# Nanobody substitutions against a PadR family regulator

The target is a PadR family transcriptional regulator from unclassified Vulcanisaeta.

Target sequence: MSQKALNRLMAKLTKENLWIYVVKLLMERPMYGYEIAREVRERFNINITNVGVYVVLYKMERDGLVETFMSDGSKMYRLSRKPWSFG

Starting nanobody, numbered sequentially: EVQLVESGGGLVQAGGSLRLFCAASGFILGDYPAAWLRQAPGKRREWVALINSVGETVYADSVKDRFTISRDNAKNTVSLQMNSLKPEDTAIYFCARLSLSVGALWGQGTQVTVSS

The two are predicted to dock like this:
């Protein structure tokens, strides 16, 4: 496997596993998206762009894992507590 | 054809132990992050434990040091060992597989009831 192919694989695995770190952060408190991105990079040493973090947050919201609300004119994220629905 | 099936739930006395299993069919579970969540009657759903594809774990504070999430890739399963059970652990427990590309997959749940 070439170094370039290995680097691409490692980036994919990091992005696909980012869910766990976002959940860990949001178990502590709701956060703005920029806070989540900063905490992921600084606290967990994940090499990911702000865009990459926002893509994960969008997919988590779409899948009902997180929810958003407005605070001081900006979007905050928290873990969803909605009743369970199948589908 | 792709599904998750939880098992191992039941009735147990406070202080007891129980082990839940989550079996995947139609895909390789070990390639994805997985999680256990729970929901008690009249309460919001709650994240319990998560494990990523390389074995790193996260727990809710309410279950930390009592519950252990683990993975058996040979059996294509994720399990939850629950020790020192309390009545407040009573809930339906759900297994999930997480994915950026295809979204989350949920099981139908298994009931855990802890009597005093």

All structures and binding outcomes here are computed predictions, untested by experiment.

## CDR1, CDR2 and CDR3 around target Glu16 and Trp19

In what direction, if any, would P33N, V54I and S101Q move predicted binding? Upward. In CDR1, Pro33 only rests against target Glu16, whereas Asn33 hydrogen-bonds to that residue's backbone and meets target Trp19. Ile54 in CDR2 grazes target Asn17, and the Gln101 backbone in CDR3 bonds to target Glu16. These gains may outweigh lost framework contacts, though no single substitution can be credited. This variant becomes the parent sequence, the best design so far, on which later rounds build until it is beaten.

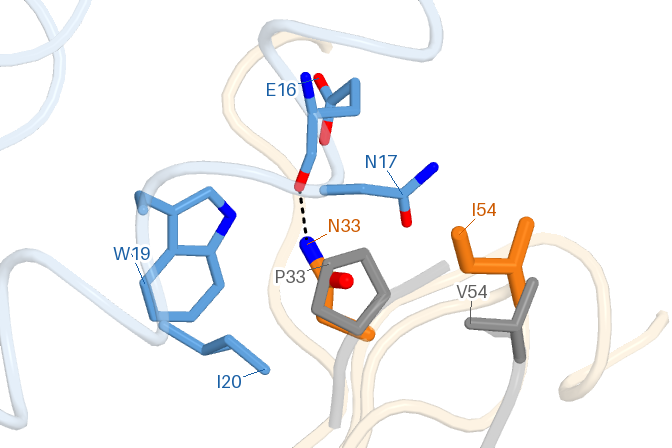
P33N and V54I near target Glu16, Asn17 and Trp19, with old side chains gray, new ones orange and target residues blue. The close-ups each come from a single predicted structure, whose polar contacts are dashed; some don't hold up in repeat predictions, and the text doesn't count them.

Is it correct that N33D, L50I and E56T together outperform the parent sequence? Incorrect; predicted binding is far worse, and no reliable complex emerges. In the parent sequence, Leu50 covers target Trp19, Ile20 and Val23, and Glu56 hydrogen-bonds to target Tyr21. The β-branched replacements may fit poorly, and binder Asp33 may repel target Glu16.

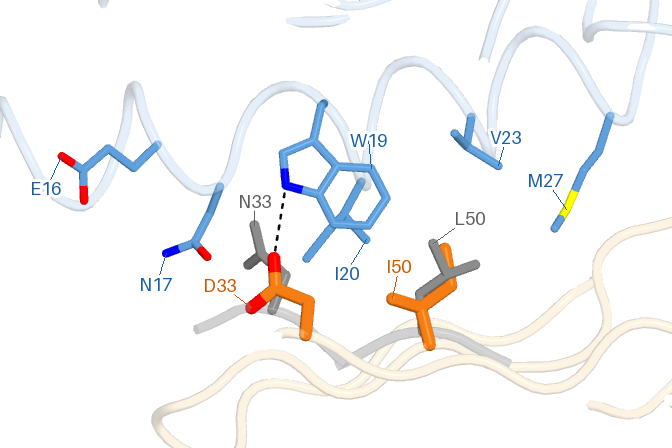
L50I and N33D near target Glu16, Trp19, Ile20 and Val23.

Are Y59L, L98F and S99H an upgrade? No, a predicted downgrade. Binder Phe98 adds contact with target Leu65, but His99 lacks the hydrogen bond from Ser99 to target Glu16. Binder position 59 also loses its backbone bond to target Lys24, so the polar losses may exceed the packing gain.

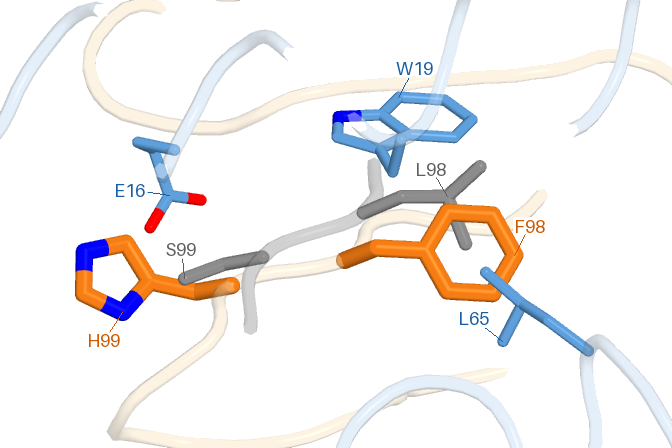
L98F and S99H near target Glu16, Trp19 and Leu65.

For L50E, N52A and L100F, which way does modelled binding go? Downward, with the binder's placement uncertain. Its Glu50 would bring a charge onto a hydrophobic patch, and Ala52 lacks the amide that bonds to the backbone of target Asn17. The contribution of binder Phe100 cannot be separated out.

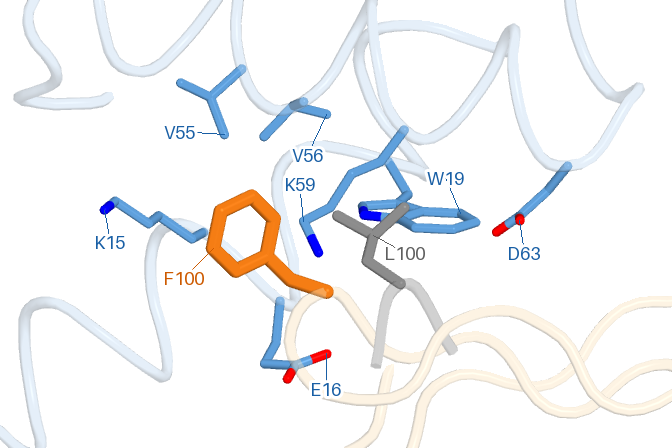
L100F near target Trp19, Val56 and Lys59.

Tighter or looser after S99G and L100W? Much looser, by prediction, and without a dependable structure. Binder Leu100 normally lies among target Glu16, Trp19, Val56 and Lys59, where tryptophan may be too bulky. Glycine removes the hydroxyl of binder Ser99 and could make CDR3 too flexible.

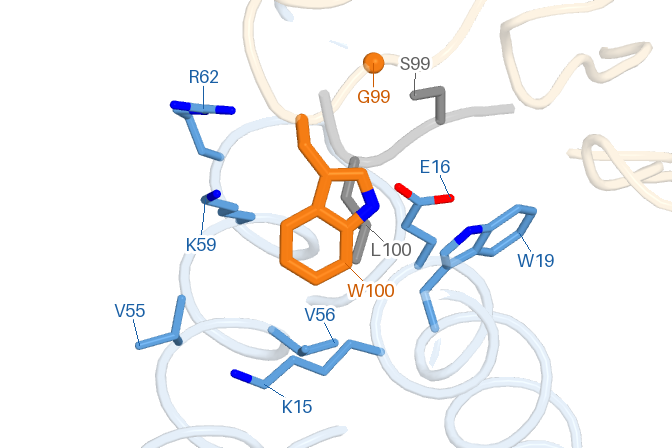
L100W and S99G near target Glu16, Trp19, Val56 and Lys59.

Where would L50Y, I54L and T57S move predicted binding? Sharply downward, leaving the docking unresolved. Binder Ile54 and Thr57 only brush the target, so suspicion falls on Tyr50, which brings bulk and a hydroxyl to a nonpolar surface.

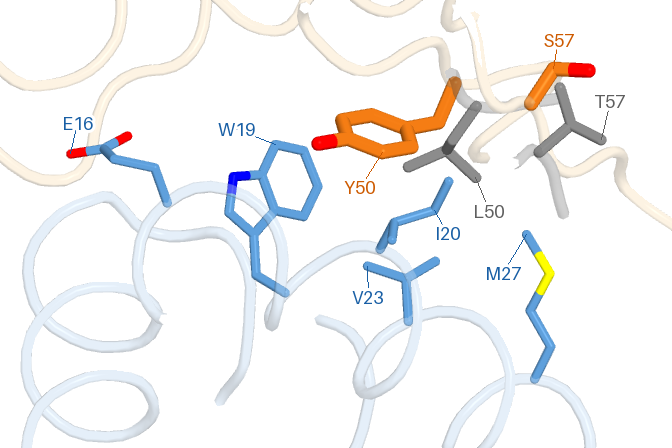
L50Y and T57S near target Trp19, Ile20 and Val23.

Does S99P alone outperform the parent sequence? No; it is predicted to underperform badly, with no credible binding arrangement. Proline removes the hydroxyl available to target Glu16 and restricts the CDR3 backbone. The substitution is isolated here, but either effect could be responsible.

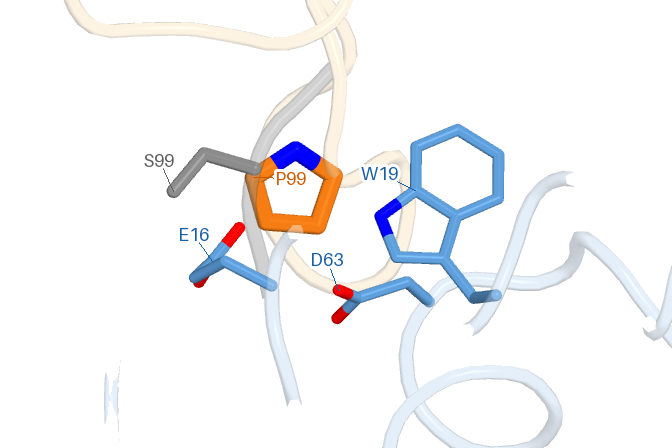
S99P overlaid on the parent sequence's pose, near target Glu16, Trp19 and Asp63.

## CDR2 along target Asn17 to Lys24

Are L50A, N52A and E56Q an upgrade? No, a computed downgrade. Binder Ala50 still reaches target Ile20 but loses Trp19 and Val23. Binder Ala52 and Gln56 give up hydrogen bonds to target Asn17 and Tyr21, respectively. The alanines seem too short to cover this helix.

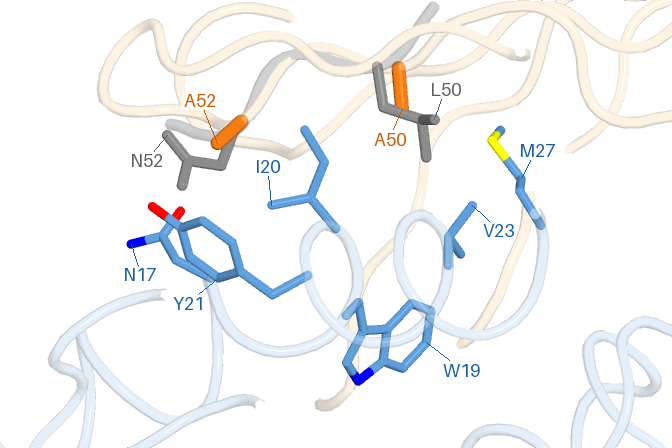
L50A and N52A near target Asn17, Trp19, Ile20 and Val23.

With E56M and Y59F, which way does expected binding change? Steeply downward, and the complex cannot be modelled with confidence. Methionine cannot reproduce the bond from binder Glu56 to target Tyr21. Binder Tyr59 bonds through its backbone, which phenylalanine retains, so the known contacts do not fully explain so large a drop.

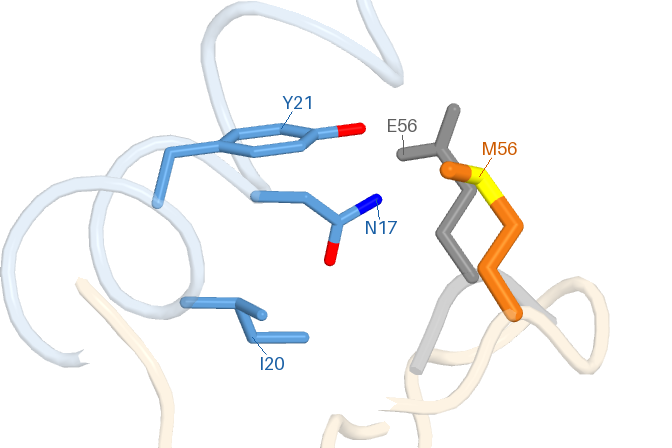
E56M near target Asn17, Ile20 and Tyr21.

## The hydrophobic contacts of binder positions 50 and 100

Tighter or looser after L100F and Q101S? Looser, in the prediction. Binder Phe100 gains target Lys15 and Val55 but leaves Trp19, as do binder Asn33 and Leu50. Binder Ser101 adds a side-chain hydrogen bond to target Glu16, apparently too little to offset the lost packing.

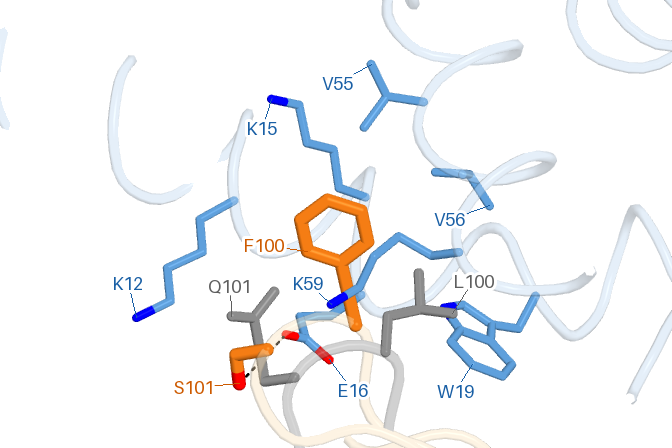
L100F and Q101S near target Lys15, Glu16, Trp19 and Val55.

In what direction would N33V, L50Y and L100Y move modelled binding? Far downward, with no trustworthy geometry. Valine cannot make the side-chain hydrogen bond of binder Asn33, and two tyrosines may crowd target Trp19 where the leucines fit.

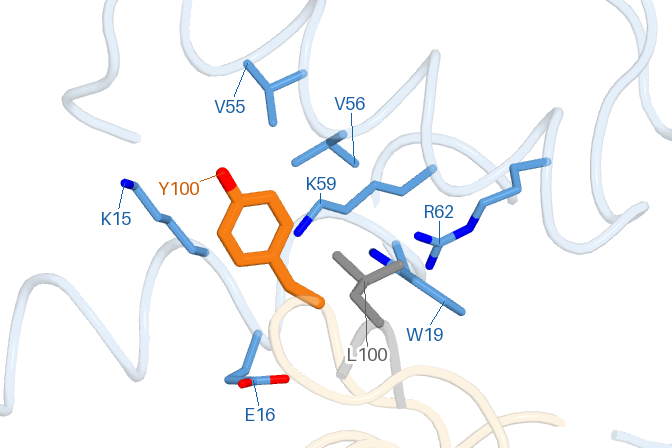
L100Y near target Trp19, Val56 and Lys59.

Is it correct that L50F with E56M beats the parent sequence? Incorrect; it is predicted to underperform. Binder Phe50 extends to target Met27, but framework Trp47 loses target Val23 and Met27, suggesting that the new ring displaces its neighbor. Binder Met56 touches target Tyr21 without the former hydrogen bond.

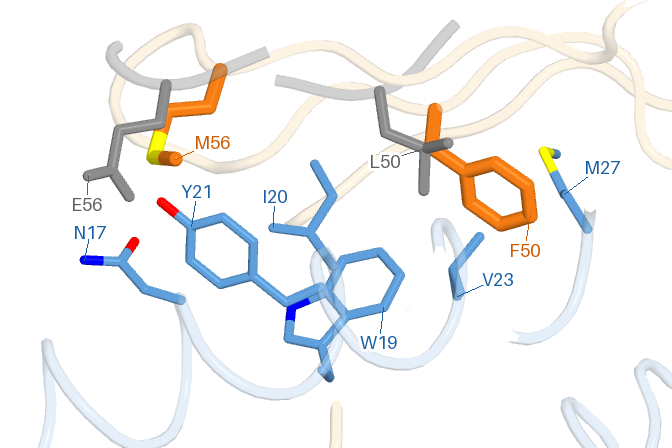
L50F and E56M near target Tyr21, Val23 and Met27.

## CDR3 and neighboring binder position 33

Are N33E and A104W an upgrade? No, a large predicted downgrade, with no settled binding mode. Binder Glu33 would put a negative charge beside target Glu16. Binder Ala104 has no steady target contact, and a tryptophan there might distort CDR3.

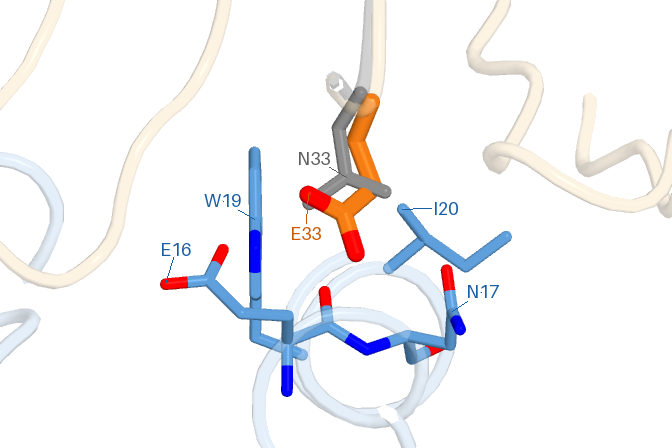
N33E overlaid on the parent sequence's pose, near target Glu16 and Trp19.

For I54T and A104Y, which way does predicted binding go? Strongly downward, and the binder's position becomes uncertain. Neither original side chain makes much contact, so lost interactions explain little. As in the previous round, a large ring at binder position 104 may lack room.

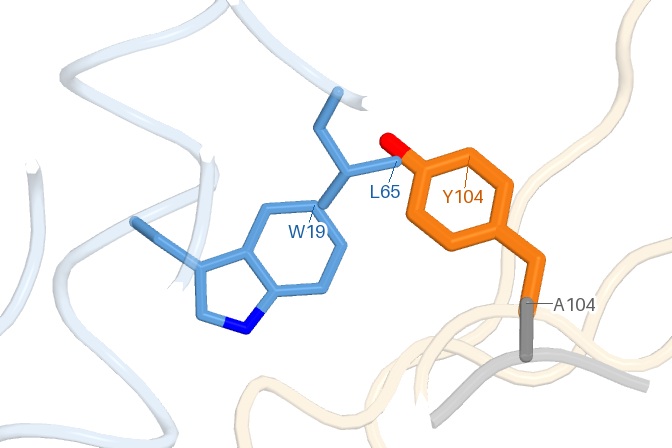
A104Y overlaid on the parent sequence's pose, near target Trp19 and Leu65.

Tighter or looser after N33P and S99P? Much looser, as computed, with no reliable fit. Both substitutions remove side chains that hydrogen-bond to target Glu16. S99P causes a large drop alone, so this round says little about restoring binder Pro33.

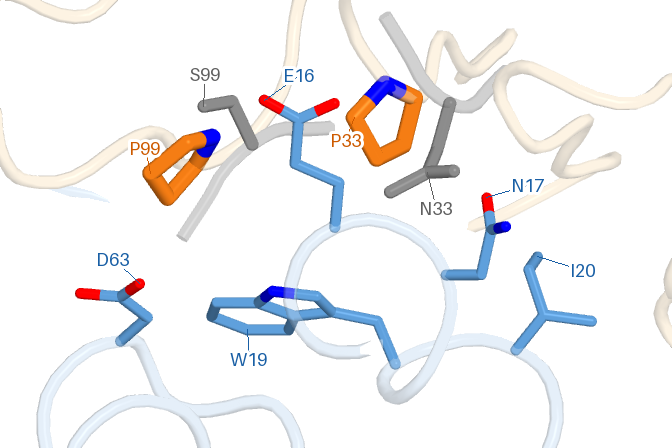
N33P and S99P near target Glu16 and Trp19.

Where would N33E, L98S and L100A move expected binding? Far downward, without a convincing complex. Shrinking both binder leucines probably strips hydrophobic cover from target Trp19, while the glutamate again risks repelling target Glu16.

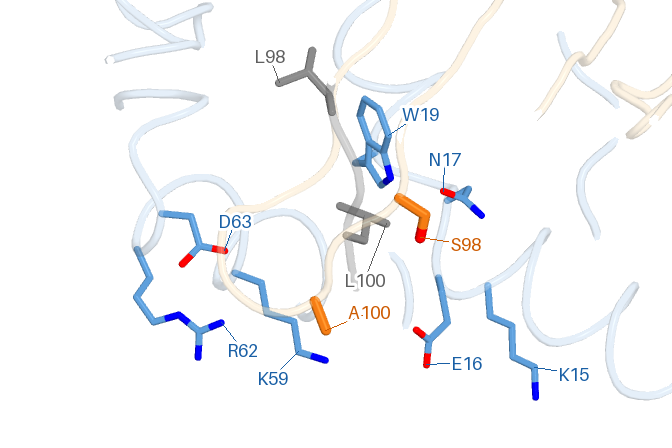
L100A and L98S near target Glu16, Trp19 and Lys59.

Does L100D with A104N outperform the parent sequence? No; predicted binding is far poorer and its geometry unclear. Although target Lys59 is nearby, aspartate probably cannot replace leucine's packing against target Trp19 and Val56. The role of binder Asn104 is unresolved.

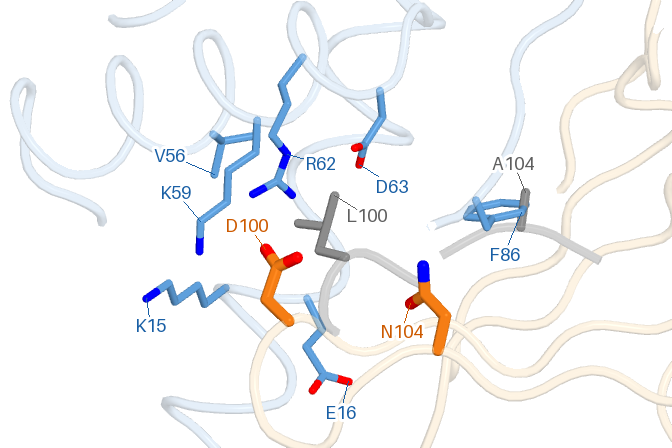
L100D and A104N near target Glu16, Val56, Lys59 and Phe86.

Are L98F and Q101S an upgrade? Yes, a large predicted upgrade, and both enter the parent sequence. The binder shifts: its Phe98 keeps target Trp19 and adds target Phe86, which binder Ala35 and Leu37 now also contact. Binder Ser101 bonds to target Glu16 through its side chain, where Gln101 uses its backbone, and binder Asn33 switches its hydrogen bond to target Trp19.

Enclosing target Phe86 plausibly drives the gain. Each substitution also appears in an earlier losing round with different partners, so a losing combination does not rule out its members.

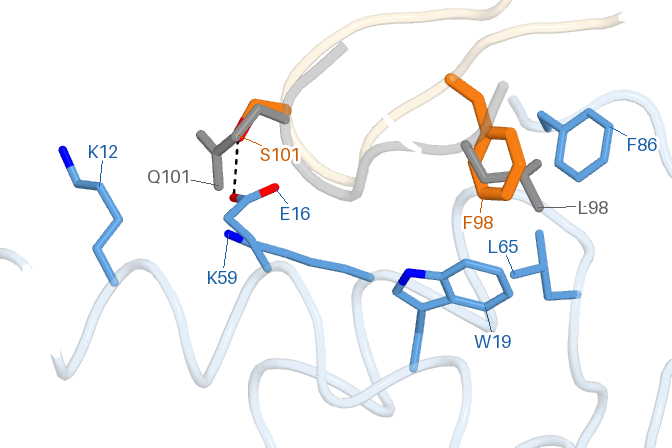
L98F and Q101S near target Glu16, Trp19 and Phe86.

## The edge of CDR2

For Y59M, which way does predicted binding change? Upward, and the substitution is kept. Both tyrosine and methionine only graze target Met27, and binder Val58 loses contact with target Val23. The contacts do not explain this improvement.

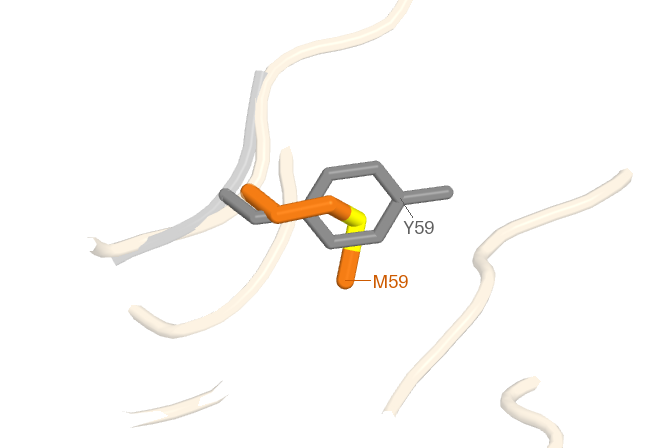
Y59M, with no target residue close enough to be drawn.

## The whole interface

The best design overall carries P33N, V54I, Y59M and L98F, with position 101 back at serine. It is predicted to bind far better than the starting nanobody, through a confidently modelled interface.

Final sequence: EVQLVESGGGLVQAGGSLRLFCAASGFILGDYNAAWLRQAPGKRREWVALINSIGETVMADSVKDRFTISRDNAKNTVSLQMNSLKPEDTAIYFCARFSLSVGALWGQGTQVTVSS

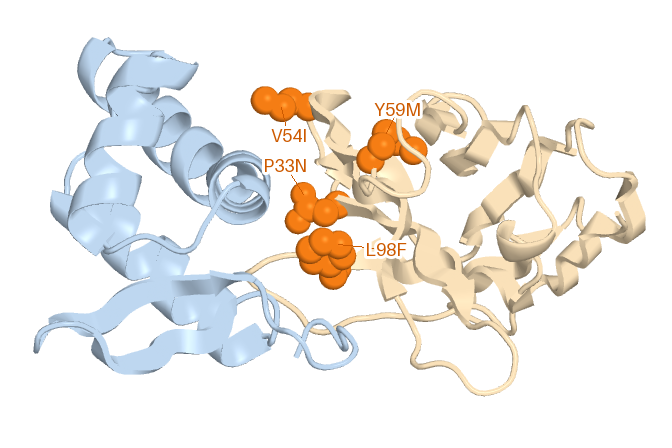
The final complex, with the target pale blue, the binder pale orange and side chains that differ from the start as orange spheres.

The predictions favor hydrophobic cover for target Trp19 and Phe86. Binder Phe98 touches both when paired with Ser101. Binder Ala35, Leu37, Ala96, Ala104 and Trp106 also surround target Phe86, while binder Trp47 and Leu50 meet target Trp84. Leucine is favored at binder positions 50 and 100, although alternatives appear only alongside other substitutions.

Around this core, the predictions favor polar binder side chains: Asn33 bonding to target Trp19, Asn52 and Ser53 to target Asn17, and Ser101 to target Glu16, with Glu56 forming a salt bridge to target Lys24. They also favor keeping binder Ser99 and choosing methionine at position 59.

The clearest thing to avoid is proline at binder position 99. Combined substitutions also argue, less directly, against acidic side chains at 33, 50 or 100, large rings at 50, 100 or 104, and trimming 50, 52, 98 or 100 to small residues.